# A minibinder for a DOPA 4,5-dioxygenase

The target is DOPA 4,5-dioxygenase from Abyssibacter. Its binding site spans strands and loops with hydrophobic patches, bordered by helices carrying charged residues. The binder has 70 residues in three helices and their connecting loops. All structures and binding effects here, however plausible, are computed rather than measured.

Target sequence: MIVQAASHPAWFHLHIYFDAQTQATARQLRQQILMEDWPLAYVGTLIPHAIGPHPRPMFELHAASAHLDAVCARLEARRGPHSVLIHPVQADEYAAHTRDARWLGPALALRLDRL

Starting binder: MSERERLREEFERYLREHREEFEEIFKEFFERNPDYSFDDLVKNAVNDPDYELVLRSFRKSLAFYKGEEQ

The predicted pose of the binder on its target:
Amino acid sequence: MIVQAASHPAWFHLHIYFDAQTQATARQLRQQILMEDWPLAYVGTLIPHAIGPHPRPMFELHAASAHLDAVCARLEARRGPHSVLIHPVQADEYAAHTRDARWLGPALALRLDRL
Amino acid sequence: MSERERLREEFERYLREHREEFEEIFKEFFERNPDYSFDDLVKNAVNDPDYELVLRSFRKSLAFYKGEEQ
């Protein structure tokens, strides 16, 4: 039996960040995601304020591991100015948001004390 | 009552009818954000500028997660 490395998560969450000046373009991106029916299990509401570890407004996506590469490729092409945090869903949430996280666009300083 | 108000009420009713299921989908989110209640989620969702698209998406998400549990 071949055992894979420990970081083999079934799910990833993605967070697309915006601010007051870029909410319209974040909304437009989400509309594209919704209307084009991207391979996602969840597309969230716009959260217009910082919450938990997230230092800016954002909306959240859920992607199964099998679809992550396709979702990230589409986001890289379409995200515009919006930074995207990609992290595995796992018990060690600090590692999920630090060591195991990926960023599209500029990384943001997460509020890690809220984890 | 306008058609838009009726649709928002339908969305709220849908979320509350499926509260436990959505709380499971958002379990990580609620655990991380203890001051953000399910009522806050409902208020944010029905006031989302694209609430019609979001409602359809939430219905699809619920169906998807229930299928994943099988």

Each variant is made from, and compared with, the parent: the best binder so far.

## Helices 1 and 3

Binder Phe29 rests against target Ile47 and Ile51. What verdict would you give F29M? Unfavourable; predicted binding goes down. Methionine keeps only the Ile51 contact, suggesting that a flexible chain fills this hydrophobic patch less well than a ring.

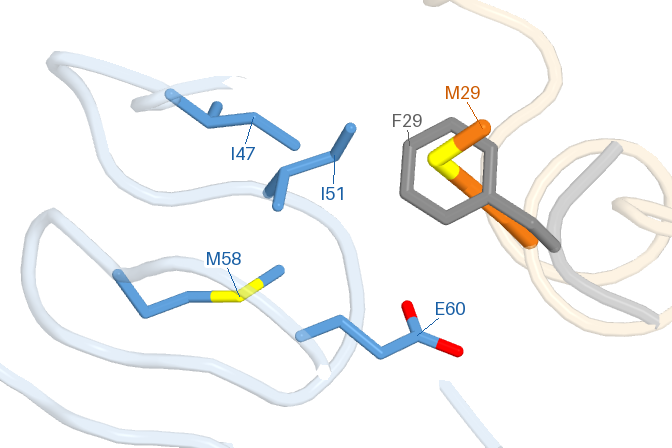
F29M, with the old side chain gray, the new one orange, and target Ile47, Ile51, Met58 and Glu60 blue. The close-ups each come from a single predicted structure, whose polar contacts are dashed; the text follows the consensus of the predictions, so the two can differ.

Binder Ala63 has no steady target contact. Is A63E a help, a hindrance, or neither? Neither, really, in the prediction, so the parent stays. Glutamate finds no partner either, and probably faces solvent.

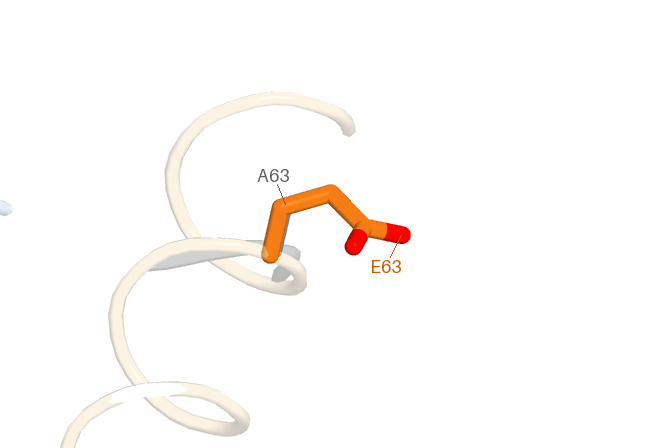
A63E, with no target residue near enough to draw.

## The loops and their flanking helices

Binder Glu28 hydrogen-bonds to target His13 near the like-charged Glu93. Binder Asp50 forms salt bridges with target Arg27 and Arg30 and hydrogen-bonds to Gln31. What's the likely effect of E28D+D50E? A large predicted loss. Asp28 loses the hydrogen bond but remains near target Glu93, while Glu50 keeps only target Gln31. Charge is conserved, so side-chain length probably matters, though neither change is isolated.

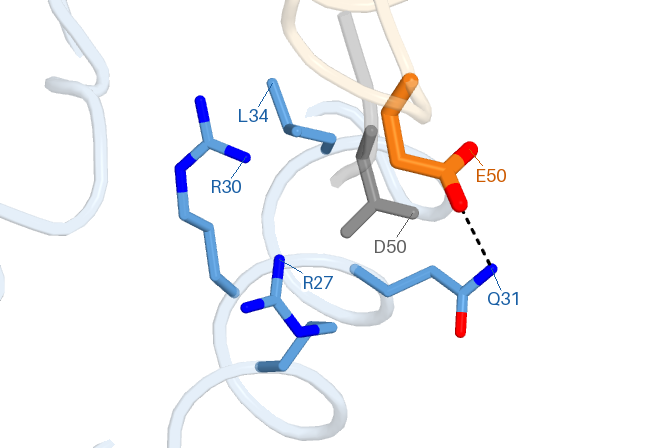
D50E with target Arg27, Arg30, Gln31 and Leu34.

Binder Tyr36 leans on target Ile51, and binder Leu53 on target Leu34. How would you judge Y36L+L53P? Very unfavourable; predicted binding falls steeply. Leu36 only grazes its partner, while Pro53 meets target Leu34 and Met35. Binder Asn44 and Asp48 lose their hydrogen bonds to the target. Reduced packing or a proline-distorted helix 3 could be responsible.

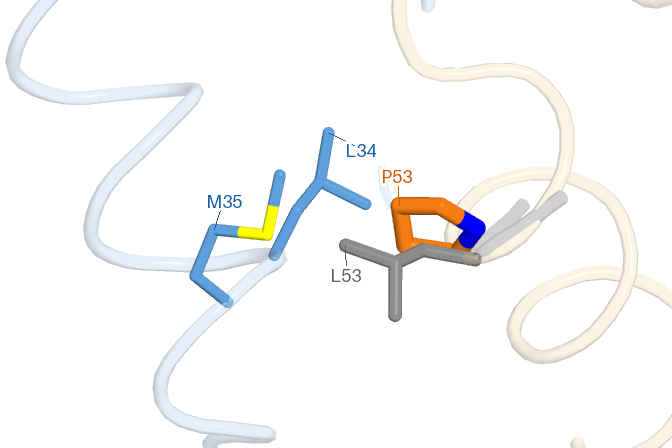
L53P with target Leu34 and Met35, the old binder laid onto the new pose.

Binder Asp50 pairs with target Arg27 and Arg30, and binder Phe58 lies against target Tyr42. Does D50N+F58L help, hinder, or do neither? It greatly hinders predicted binding. Neutral Asn50 touches only target Gln31, Leu58 has no steady partner, and binder Phe29 and Tyr36 leave target Ile51. Lost charge and lost aromatic surface may both contribute.

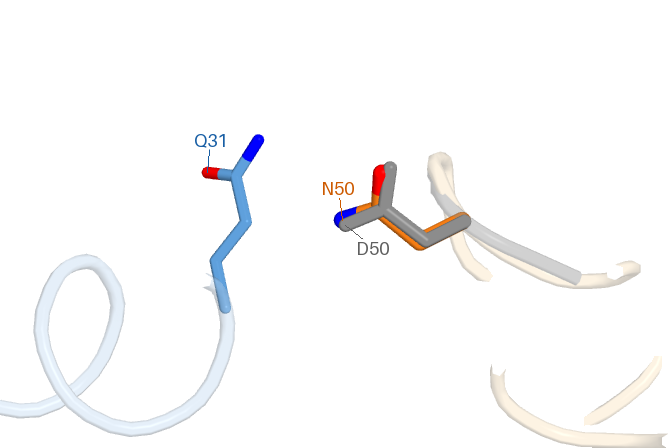
D50N with target Gln31, the old binder laid onto the new pose.

Binder Pro49 nestles against target Arg27 and Leu46. What is P49E likely to do? Cause a large loss in modelled binding. Glutamate touches Arg27 without forming a salt bridge and gives up Leu46. Proline probably supplies both a nonpolar surface and a rigid loop.

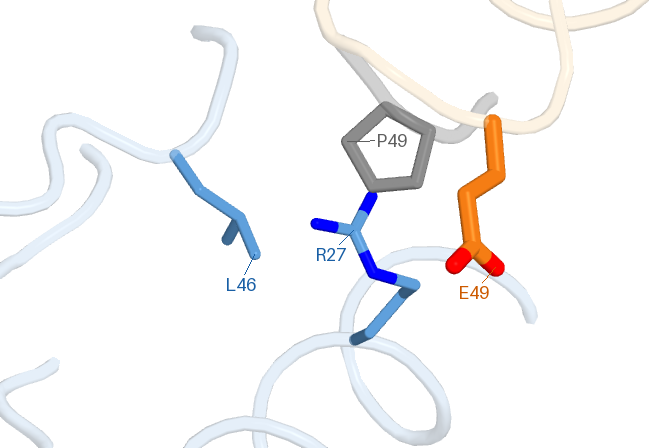
P49E with target Arg27 and Leu46.

What is your verdict on D50V alone, which replaces the binder aspartate facing target Arg27, Arg30 and Gln31? Unfavourable; computed binding drops. Valine retains only contact with Gln31, and the nearby hydrogen bonds of binder Asn44 and Asp48 disappear. Every replacement tried here loses the salt bridges, suggesting that aspartate's charge and reach both matter.

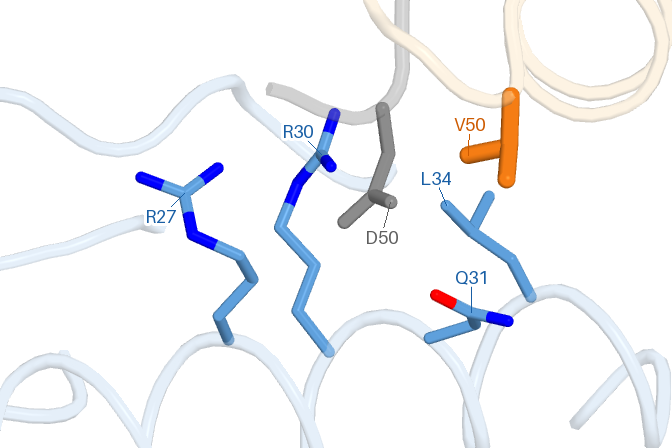
D50V with target Arg27, Arg30, Gln31 and Leu34.

## Aromatic contacts and polar partners

Binder Arg8 makes no lasting contact, while binder Phe64 covers target Trp11 and Ala41. Is R8V+F64R a help, a hindrance, or neither? A predicted hindrance. Arg64 keeps the alanine but loses the tryptophan. Lost aromatic packing is a plausible cause, although R8V could also matter.

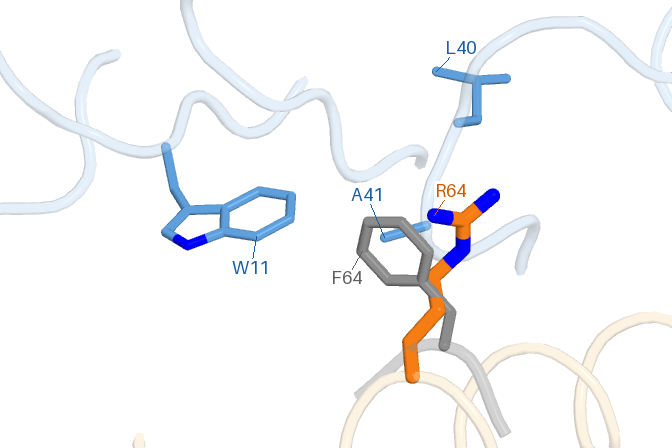
F64R with target Trp11, Leu40 and Ala41.

What's the likely effect of F29H, which alters the binder ring beside target Ile47 and Ile51? A large predicted loss. The variant cannot be placed reliably on the target, so its contacts are unknown. A smaller, polar ring presumably suits this patch poorly.

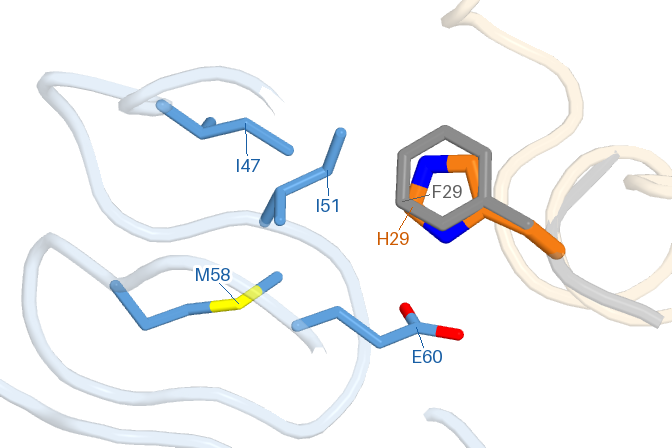
F29H laid onto the parent's pose, with target Ile47, Ile51, Met58 and Glu60.

Binder Ser61 hydrogen-bonds to the target's Ala41 backbone and touches Tyr42, while binder Phe64 meets target Trp11 and Ala41. What verdict does S61D+F64T deserve? Very unfavourable; predicted binding plunges, and no dependable arrangement emerges. Aspartate lacks serine's hydrogen-bond donor and threonine lacks a ring, so either could be at fault.

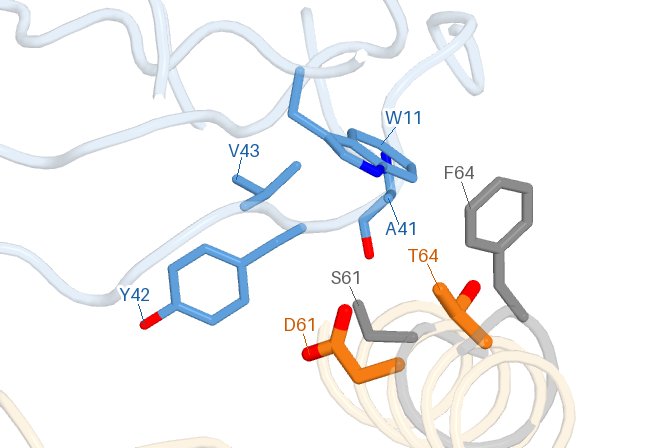
S61D+F64T with target Trp11, Ala41, Tyr42 and Val43.

Binder Asp48 forms a salt bridge with target Arg30 and a hydrogen bond with the target's Leu46 backbone. Would D48N help, hinder, or do neither? It severely hinders predicted binding, leaving the binder's placement uncertain. Asparagine is nearly the same size, which points to the missing charge.

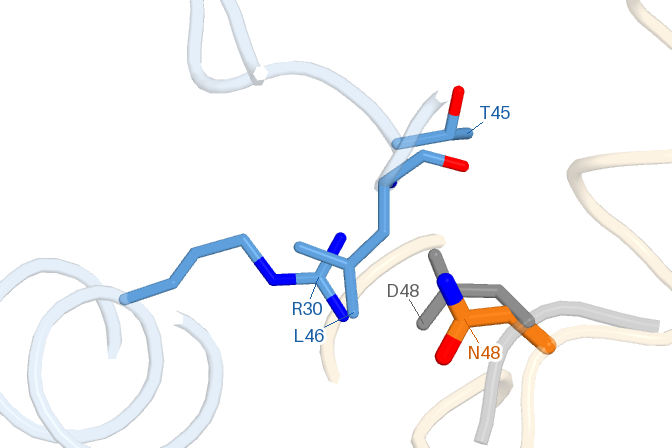
D48N laid onto the parent's pose, with target Arg30, Thr45 and Leu46.

Binder Ser57 just brushes target Leu34 and Val43. What would you expect from S57H? A large loss in computed binding. Histidine hydrogen-bonds to the backbone of target Ala41, Tyr42 and Val43, yet binder Asn44 and Asp48 lose their hydrogen bonds to the target. The bulkier ring may gain local contacts by displacing the binder elsewhere.

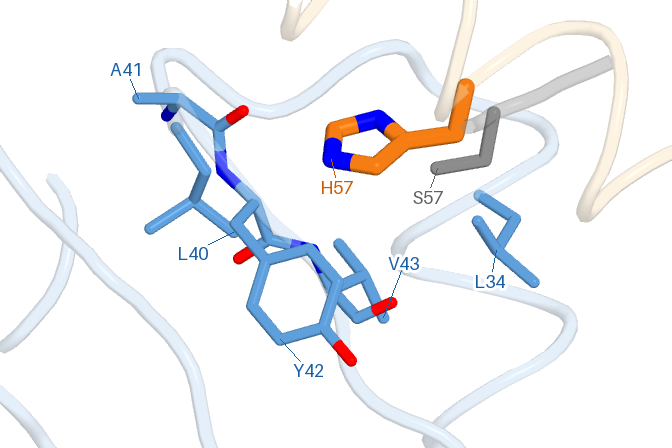
S57H with target Leu34, Leu40, Ala41, Tyr42 and Val43.

Binder Arg32 forms a salt bridge with target Glu93 and touches Pro53 and Leu115, while binder Phe58 meets target Tyr42. How would you rate R32K+F58M? Very unfavourable; predicted binding falls sharply. The complex is too uncertain to read contacts from, but keeping charge and hydrophobicity seems insufficient when the shapes differ.

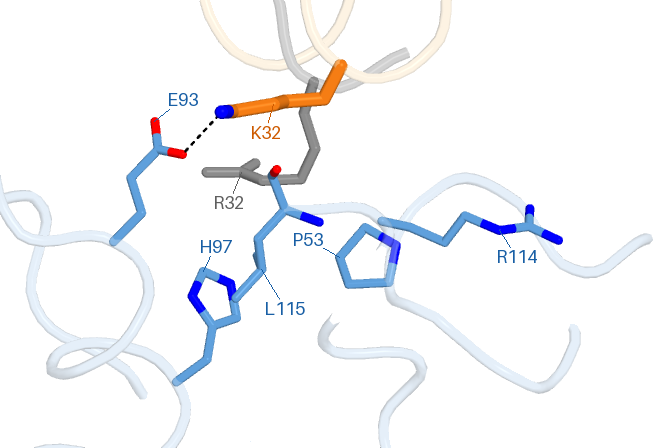
R32K with target Pro53, Glu93, His97, Arg114 and Leu115.

## Around target Glu93, Thr45 and Ile51

Binder Glu28 hydrogen-bonds to target His13 but lies near the negative target Glu93. Is E28T a help, a hindrance, or neither? Neither; predicted binding is about level, and the starting design remains the parent. Threonine removes the like-charge pairing but scarcely reaches the histidine, and binder Arg32 leaves target Leu115. These effects may cancel.

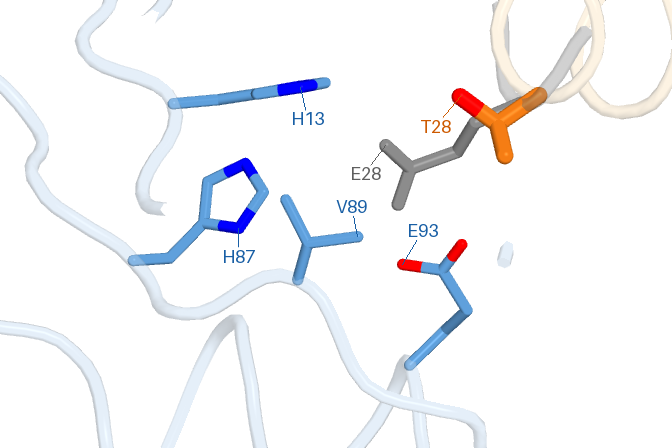
E28T with target His13, His87, Val89 and Glu93.

Binder Asn44, in helix 2, hydrogen-bonds to target Thr45 and the Leu46 backbone. What's the likely effect of N44D? A predicted gain, making this variant the parent. Asp44 bonds to target Thr45 through its own backbone. Binder Phe26, Phe29 and Tyr36 gain contacts with target His62, Met58 and Ile47 respectively, though binder Asp50 loses some packing. The aromatic face may settle better, but the contacts don't explain why aspartate causes this.

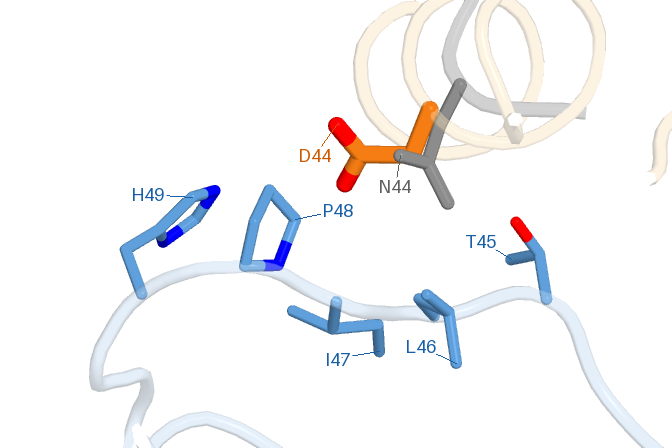
N44D with target Thr45, Leu46, Ile47, Pro48 and His49.

Binder Phe29 now sits among target Ile47, Ile51, Met58 and Glu60, and binder Leu53 touches target Gln31. What verdict would you give F29Y+L53M? Unfavourable; modelled binding goes down, and the parent stays. Met53 adds target Leu34, but Tyr29 keeps only target Ile51. Its hydroxyl may fit poorly, though the changes are not tested separately.

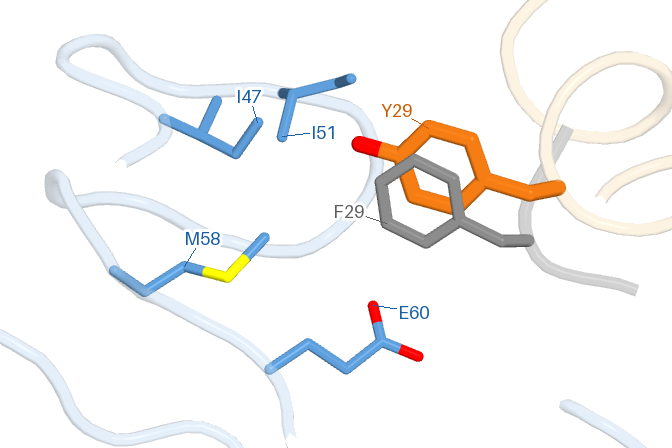
F29Y with target Ile47, Ile51, Met58 and Glu60.

Binder Glu31 has no steady partner, while binder Arg32 pairs with target Glu93 and touches Pro53, His97 and Leu115. Does E31R+R32E help, hinder, or do neither? It helps predicted binding, and both changes are kept. Arg31 takes over the salt bridge, while Glu32 lies against target His97 and, despite their shared charge, Glu93. Binder Phe29 gains target His15, and binder Asp35 gains target Ile51. Moving the arginine may seat helix 1 better, but credit belongs to the pair.

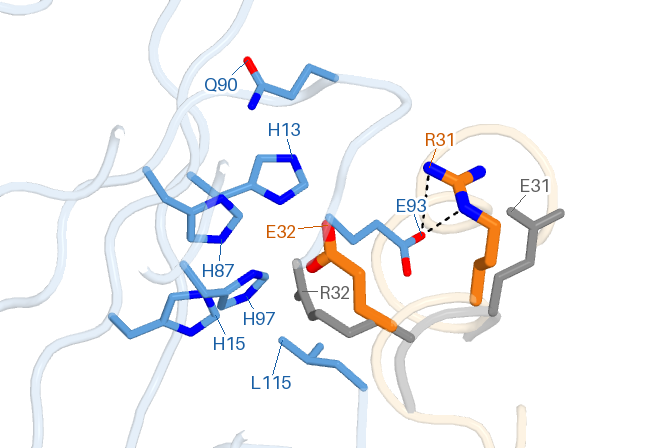
E31R+R32E with target His13, His15, His87, Gln90, Glu93, His97 and Leu115.

## The whole interface

The best design carries E31R+R32E+N44D. It is predicted to bind far better than the start, with a confidently modelled interface.

Final binder: MSERERLREEFERYLREHREEFEEIFKEFFRENPDYSFDDLVKDAVNDPDYELVLRSFRKSLAFYKGEEQ

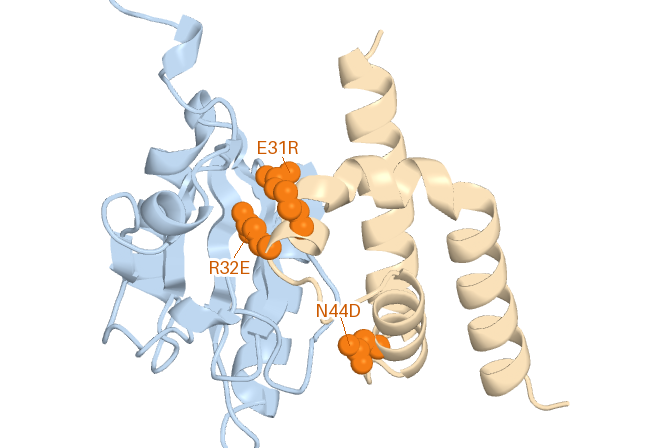
The final complex, with the target pale blue, the binder pale orange, and side chains differing from the start as orange spheres.

The predictions favour aromatic side chains over the target's hydrophobic patches. The clearest case is binder Phe29, among target His15, Ile47, Ile51 and Met58. Binder Tyr36, Phe58 and Phe64, against target Ile51, Tyr42 and Trp11 respectively, also appear worth keeping, though that evidence comes from paired changes.

They also favour precisely placed charges: binder Asp48 and Asp50 flanking Pro49 opposite target Arg27 and Arg30, binder Asp44 beside target Thr45 and His49, and binder Arg31, together with Glu32, at target Glu93. Small serines at binder positions 57 and 61 suit the target backbone at Val43 and Ala41.

The predictions argue against neutralizing the binder's acidic loop, replacing Pro49, putting a polar or flexible side chain at position 29, or adding bulk at position 57, where extra local contacts come with losses elsewhere.